# Side-chain swaps in a minibinder against a JAB domain protein

The starting design is a helical, 92-residue minibinder that sits against a JAB domain-containing protein from unclassified Elusimicrobiota, possibly one domain of it. All structures and outcomes here are computed, and none has been checked by experiment.

Target: MKSLIFEKSAWDHMVRSSEAGYPKEVCGLLFGKDGDGPVTKVEILSNVLDEKHAARLEALKAAGAVNLPENRMGRGGAFEFLIDPEEHYRKVTAAQKEGLDQTGLFHSHPDHPAQPSATDAAQPMLSGWSNIIVAVHQGKFKEARAFVRETENSAFQPQEIVVK

Starting binder: QFEEHVEFMIEVYKLVGLEDEKKTYEKLIDKLEKGELDEKDLKELISVIAPAKSGVRNHPGLSAKEKQAIVLHASAALMVYLMAFEEIEASR

The two are predicted to dock like this:
Amino acid sequence: MKSLIFEKSAWDHMVRSSEAGYPKEVCGLLFGKDGDGPVTKVEILSNVLDEKHAARLEALKAAGAVNLPENRMGRGGAFEFLIDPEEHYRKVTAAQKEGLDQTGLFHSHPDHPAQPSATDAAQPMLSGWSNIIVAVHQGKFKEARAFVRETENSAFQPQEIVVK
Amino acid sequence: QFEEHVEFMIEVYKLVGLEDEKKTYEKLIDKLEKGELDEKDLKELISVIAPAKSGVRNHPGLSAKEKQAIVLHASAALMVYLMAFEEIEASR
Repeated sequence: MKSLIFEKSAWDHMVRSSEAGYPKEVCGLLFGKDGDGPVTKVEILSNVLDEKHAARLEALKAAGAVNLPENRMGRGGAFEFLIDPEEHYRKVTAAQKEGLDQTGLFHSHPDHPAQPSATDAAQPMLSGWSNIIVAVHQGKFKEARAFVRETENSAFQPQEIVVK
Repeated sequence: QFEEHVEFMIEVYKLVGLEDEKKTYEKLIDKLEKGELDEKDLKELISVIAPAKSGVRNHPGLSAKEKQAIVLHASAALMVYLMAFEEIEASR
């Protein structure tokens, strides 16, 4: 299995943003040239569950879409992150204009291990991309681990992270 | 833009071979553009987009990354339609 390579600045942005968001979960996108090779850019996503995004949350509720697993990340219950697919798409298309494409995504686990939760495992979006979980304990980075799977029915396999 | 998302979804329905759902989708988008979409129509719109996403996920000729990109774009299009509907409802 091929290692996931980060350029230092992209790595630092992911780690520092995860620390800055403590004790809340942070989620973001990983980008590299042609959706492959080193991660050179990280973009942080908004959590729709934050009250400042009330209009978007009401739209998802009106559609009955808040329970769709494809937008949910995190450990479940009070520790969920709800991704706005319009924001996700916009950030991907903006990166594509720079010659980048998504290689994966990450989310942080405040005060929990860097391992996929049941909610993470149910998320079909975590298939086909590198998935990084960043453990932040007491506001400080502890570890990050990467996982991959080809389909939502496959087991996650560990992927080595290399920072250059 | 809205028109780009509409054209994209039409191509998705063609890709996965869902002609009846495509026709329903087109009718509902026309209603949305005219401000005539109601909550029942919105639920139906969601119900015809869901099988398009499932068809992409099950498409034997697409890589995992291609499936994710197409499903993401379809989800973004639906969010645009949901926000347009909410704006109409909020303007009363």

The binder's fourth helix makes most of the contacts. Its Gln68 touches target Met125 and Trp129, while Leu72, His73 and Ala76 gather around target Tyr89. Further along, binder Met79, Leu82, Met83 and Glu86 meet the target helix carrying Arg56, Ala59 and Leu60. From the third helix, Lys53 and Arg57 form salt bridges with target Glu70.

## Step 1: R57K + Q68Y + M79I

How does the starting design respond to these swaps?

Prediction: The variant is much less likely to bind, by the model. Binder Arg57, Gln68 and Met79 all touch the target beforehand, but the variant has no reliable placement, so the cause is unclear. The starting design stays.

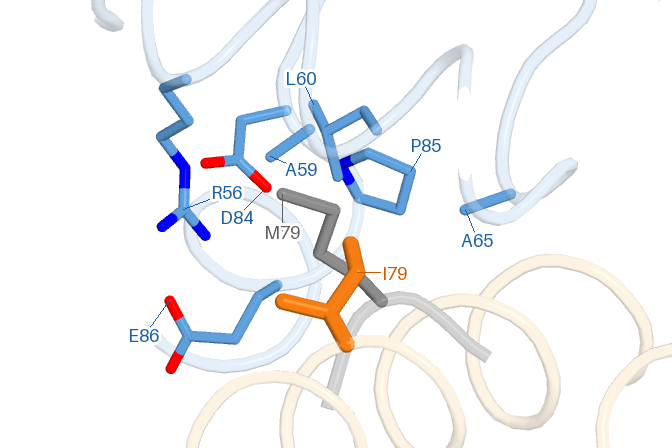
M79I near target Arg56, Leu60 and Glu86, with the old side chain gray, the new one orange and target residues blue. The close-ups each come from a single predicted structure, whose polar contacts are dashed; only those that persist from model to model count as bonds in the text.

## Step 2: L72E + A76S + E86P

What do two polar side chains and a proline do?

Prediction: Modelled binding becomes far less likely. No dependable pose emerges. Glutamate may suit the binder's Leu72 site against target Pro85, His88 and Tyr89 poorly, and proline could disrupt the fourth helix.

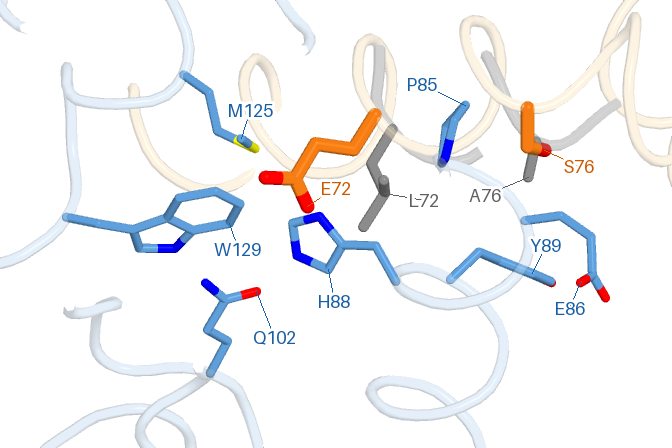
L72E and A76S, laid onto the earlier pose, near target Pro85, His88 and Tyr89.

## Step 3: A76L + E86I

What if both positions take larger hydrophobic groups?

Prediction: The model rates binding much less likely. It cannot settle on a pose. Binder Ala76 lies against target Glu86 and Tyr89, where leucine may not fit, though replacing binder Glu86 beside target Ala59 could also matter.

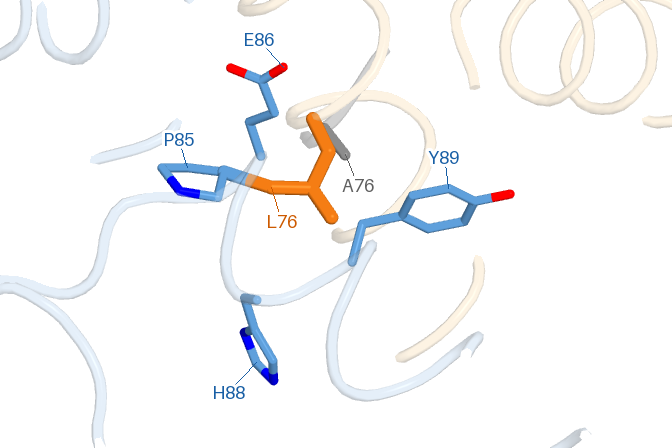
A76L near target Glu86 and Tyr89.

## Step 4: A69D + M79I

How does an added acid fare alongside isoleucine?

Prediction: This design is much more likely to bind, by the model. Binder Ile79 keeps methionine's contacts with target Arg56, Leu60 and Glu86, and its stiffer side chain may fit more snugly. Position 69, previously without steady contact, now puts an acid near target Asp101, normally an unfavorable pairing. However, binder Lys65 gains a salt bridge to Asp101. Neither swap is isolated, and both carry forward.

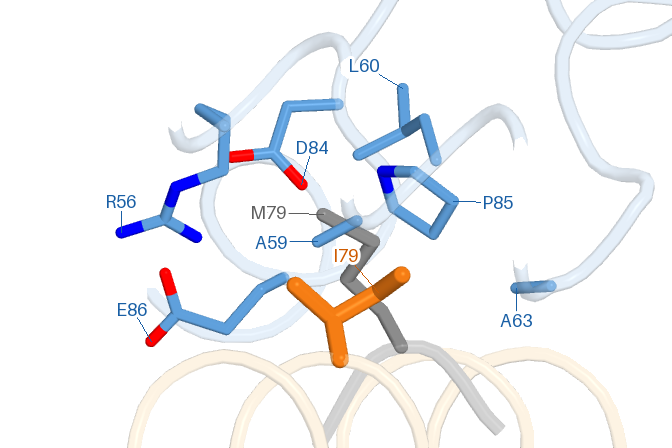
M79I near target Arg56, Leu60 and Glu86.

## Step 5: A76V + I79V

What follows from valine at both positions?

Prediction: Against the best design so far, the computed chance of binding drops sharply. The pose is unresolved. Branching at binder position 76 might crowd target Tyr89, while shortening Ile79 might loosen its fit against target Leu60.

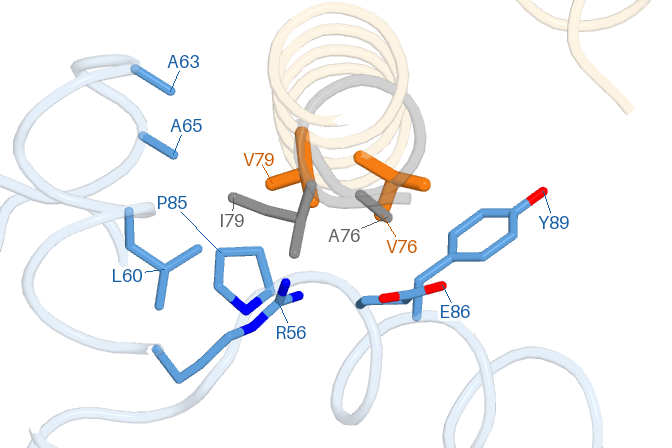
A76V and I79V near target Leu60, Glu86 and Tyr89.

## Step 6: K65N + A76K + I79W

What comes of moving a positive charge and adding a large ring?

Prediction: Binding is far less likely in the model. Binder Lys76 forms a salt bridge with target Glu86 but loses alanine's contact with Tyr89. Trp79 gives up target Leu60 for residues including His53 and Phe81, and Asn65 reduces the Asp101 salt bridge to a hydrogen bond. The pose shifts, suggesting that the larger groups do not fit the earlier arrangement.

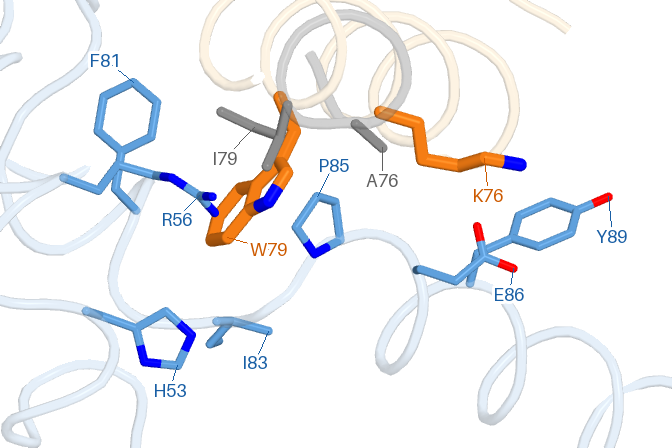
A76K and I79W near target His53, Phe81 and Glu86.

## Step 7: Q68W + L72T + A76F

How do two aromatics flanking a threonine perform?

Prediction: By the model, the variant is much less likely to bind. With no trustworthy pose, explanations are tentative. Threonine offers target Pro85, His88 and Tyr89 less nonpolar surface than binder Leu72 does, and either new ring could be too bulky.

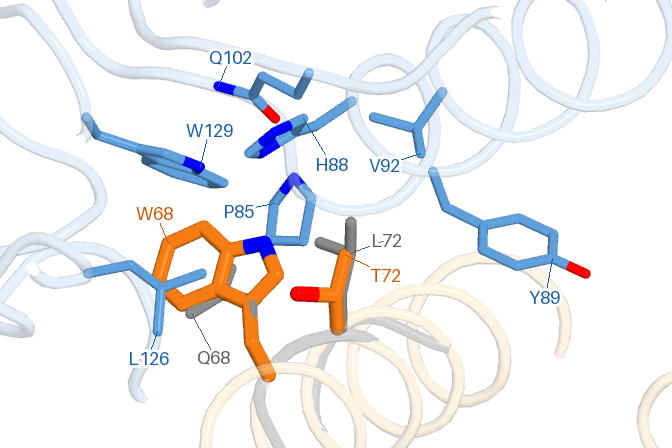
Q68W and L72T, laid onto the earlier pose, near target His88, Tyr89 and Trp129.

## Step 8: K53I + Q68F + M83E

What do two hydrophobic groups and an acid change?

Prediction: The model finds this design more likely to bind. Binder Phe68 extends glutamine's contacts with target Leu126 and Trp129 to Pro124 and Met125, a nonpolar patch suited to a ring. Ile53 reaches target Ala63 and Ala65, whereas Lys53 has no steady partner after step 4. Binder Glu83 trades methionine's contacts with target Ala55 and Ala59 for a salt bridge to Arg56. Any of these could help, and all three join the best design so far.

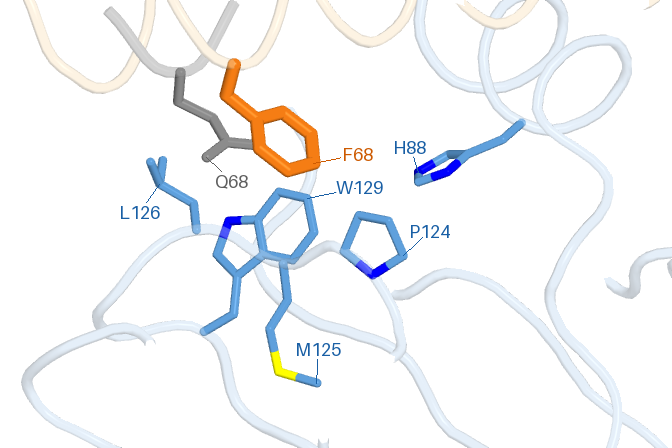
Q68F near target Pro124, Met125, Leu126 and Trp129.

## Step 9: L72F + E83D

What about an aromatic for leucine and a shorter acid?

Prediction: The modelled likelihood of binding falls steeply. Binder Asp83 still pairs with target Arg56, but Phe72 leaves Tyr89 and reaches target Ile83 and Met125. The salt bridge from binder Lys65 to target Asp101 also disappears, so the ring may unsettle its neighbors.

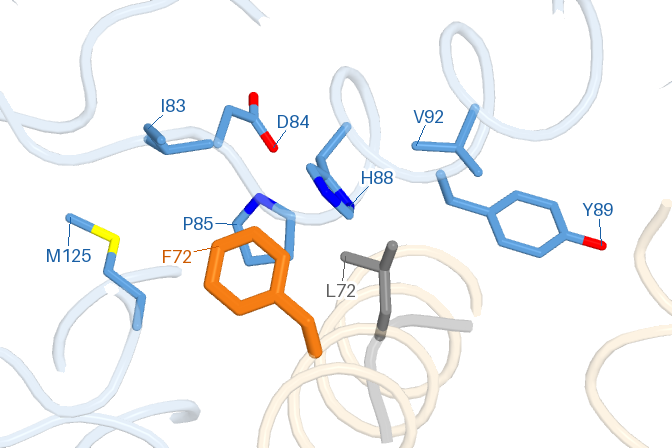
L72F near target Ile83, Pro85, His88 and Met125.

## Step 10: R57G + F68I + H73F

How does the design respond when these three are replaced?

Prediction: It is far less likely to bind, according to the model. Binder Gly57 cannot make the hydrogen bonds that arginine now donates to the backbone of target Gly64 and Ala65. Phe73 touches target Tyr89 without histidine's hydrogen bond, and Ile68 keeps only Trp129 of the nonpolar patch, adding Ser127. Each loss could contribute.

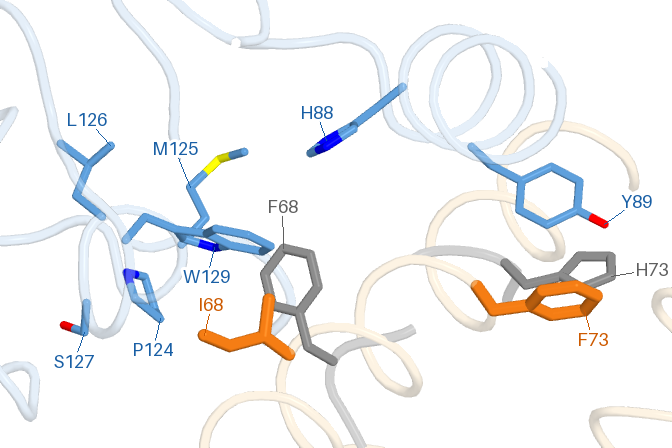
F68I and H73F near target Tyr89, Ser127 and Trp129.

## Step 11: L72W + L82W

What happens when two leucines become tryptophans?

Prediction: Binding becomes much less likely, by the model. Binder Trp82 adds target Ala55 to leucine's contacts. Trp72 reaches target Pro124 and hydrogen-bonds to His88 but, like Phe72, loses Tyr89. That contact may matter more than the added ones.

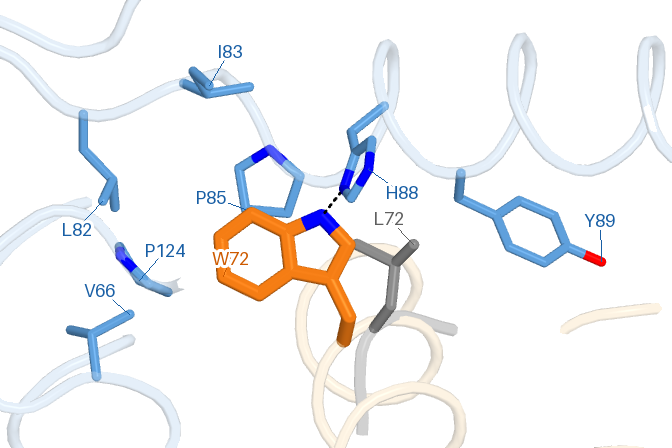
L72W near target Pro85, His88, Tyr89 and Pro124.

## Step 12: F68Y + H73F + L82E

What is the effect of changing two rings and adding an acid?

Prediction: The model judges binding less likely. Binder Tyr68 loses target Pro124 and Met125, perhaps because its hydroxyl suits the patch poorly. Phe73 gains target Thr93 but cannot hydrogen-bond to Tyr89. Glu82 gives up target Ala59 and forms a salt bridge with Arg56, which already has two acidic partners.

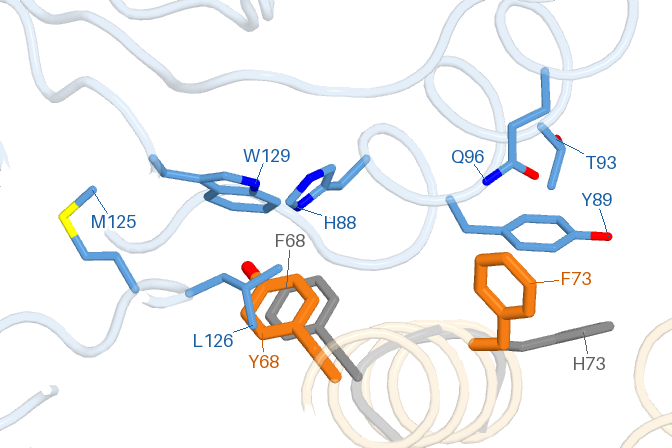
F68Y and H73F near target Tyr89, Thr93, Leu126 and Trp129.

## Step 13: K65Q + L72W + I79V

How does tryptophan fare with different companions?

Prediction: This combination is much less likely to bind in the model. Binder Trp72 again loses target Tyr89, and His73's hydrogen bond to it also goes. Neutral Gln65 forfeits the salt bridge to target Asp101, while the shorter Val79 no longer reaches target Arg56 or Glu86.

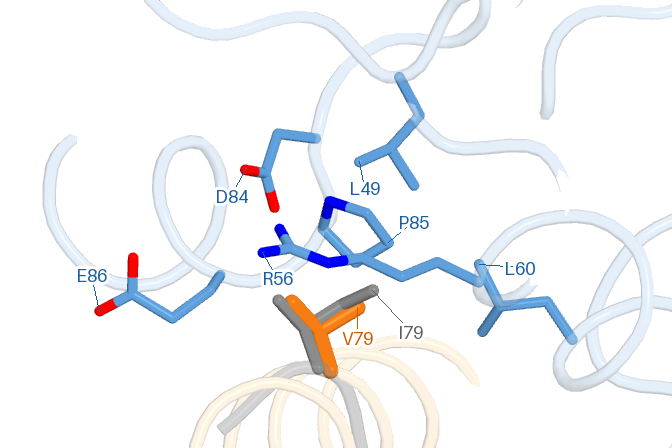
I79V near target Arg56, Leu60, Pro85 and Glu86.

## Step 14: R57D + E86L

What if one charge is reversed and another removed?

Prediction: By the model, the chance of binding declines. Binder Asp57 exchanges the backbone hydrogen bonds for a salt bridge with target Arg72. Binder Leu86 touches target Ala59 but lacks glutamate's bridge to Arg56. The pose shifts, and the new pairing apparently fails to compensate.

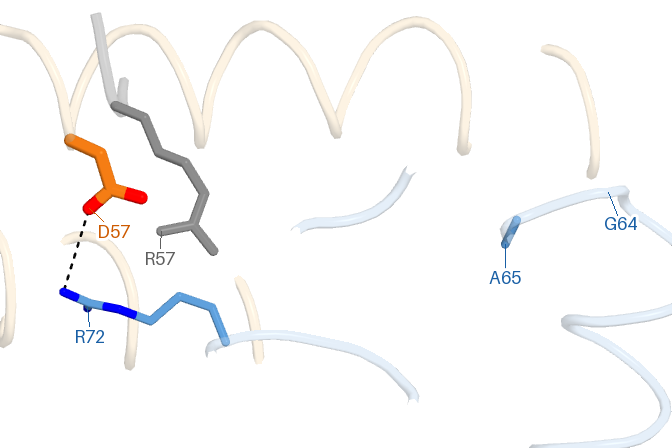
R57D near target Gly64, Ala65 and Arg72.

## Step 15: A50I + H73L + L78W

What do these three hydrophobic replacements bring?

Prediction: The result is far less likely to bind, by the model. No clear pose forms. Binder Ala50 sits against target Ala63, and Leu78 against Ala59 and Leu60, so larger groups may crowd that helix. Leu73 also cannot hydrogen-bond to target Tyr89.

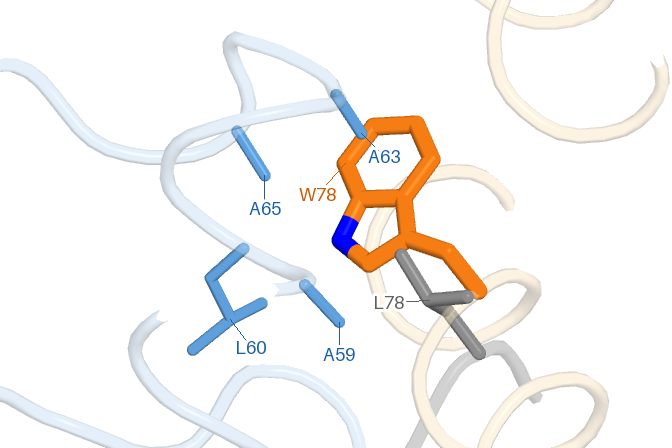
L78W near target Ala59, Leu60 and Ala63.

## What this target wants

The best design overall comes from step 8 and carries K53I + Q68F + A69D + M79I + M83E. Its interface is confidently predicted, and the model rates it much more likely to bind than the start.

Final binder: QFEEHVEFMIEVYKLVGLEDEKKTYEKLIDKLEKGELDEKDLKELISVIAPAISGVRNHPGLSAKEKFDIVLHASAALIVYLEAFEEIEASR

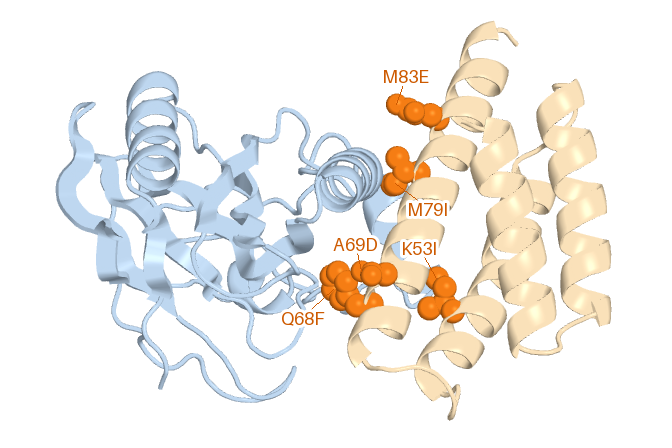
The final complex, with the target pale blue, the binder pale orange and side chains that differ from the start as orange spheres.

Because swaps come in groups, preferences at single positions are inferences. Around target Tyr89, the predictions favor leucine at binder position 72, a hydrogen-bonding histidine at 73 and a small alanine at 76. They favor phenylalanine at 68 for the target's Pro124–Trp129 loop. Against the target stretch from Arg56 to Ala65, they favor aliphatic groups: binder Ile46, Ala50, Ile53, Leu78, Ile79 and Leu82.

The favored polar contacts are binder Lys65 to target Asp101, binder Arg57 to the target backbone, and binder Glu83 and Glu86 to target Arg56. Binder Asp69 is retained, although its contacts explain no benefit.

The predictions argue against enlarging position 76, placing aromatics at 72, putting valine or tryptophan at 79, and trading established polar contacts for new ones.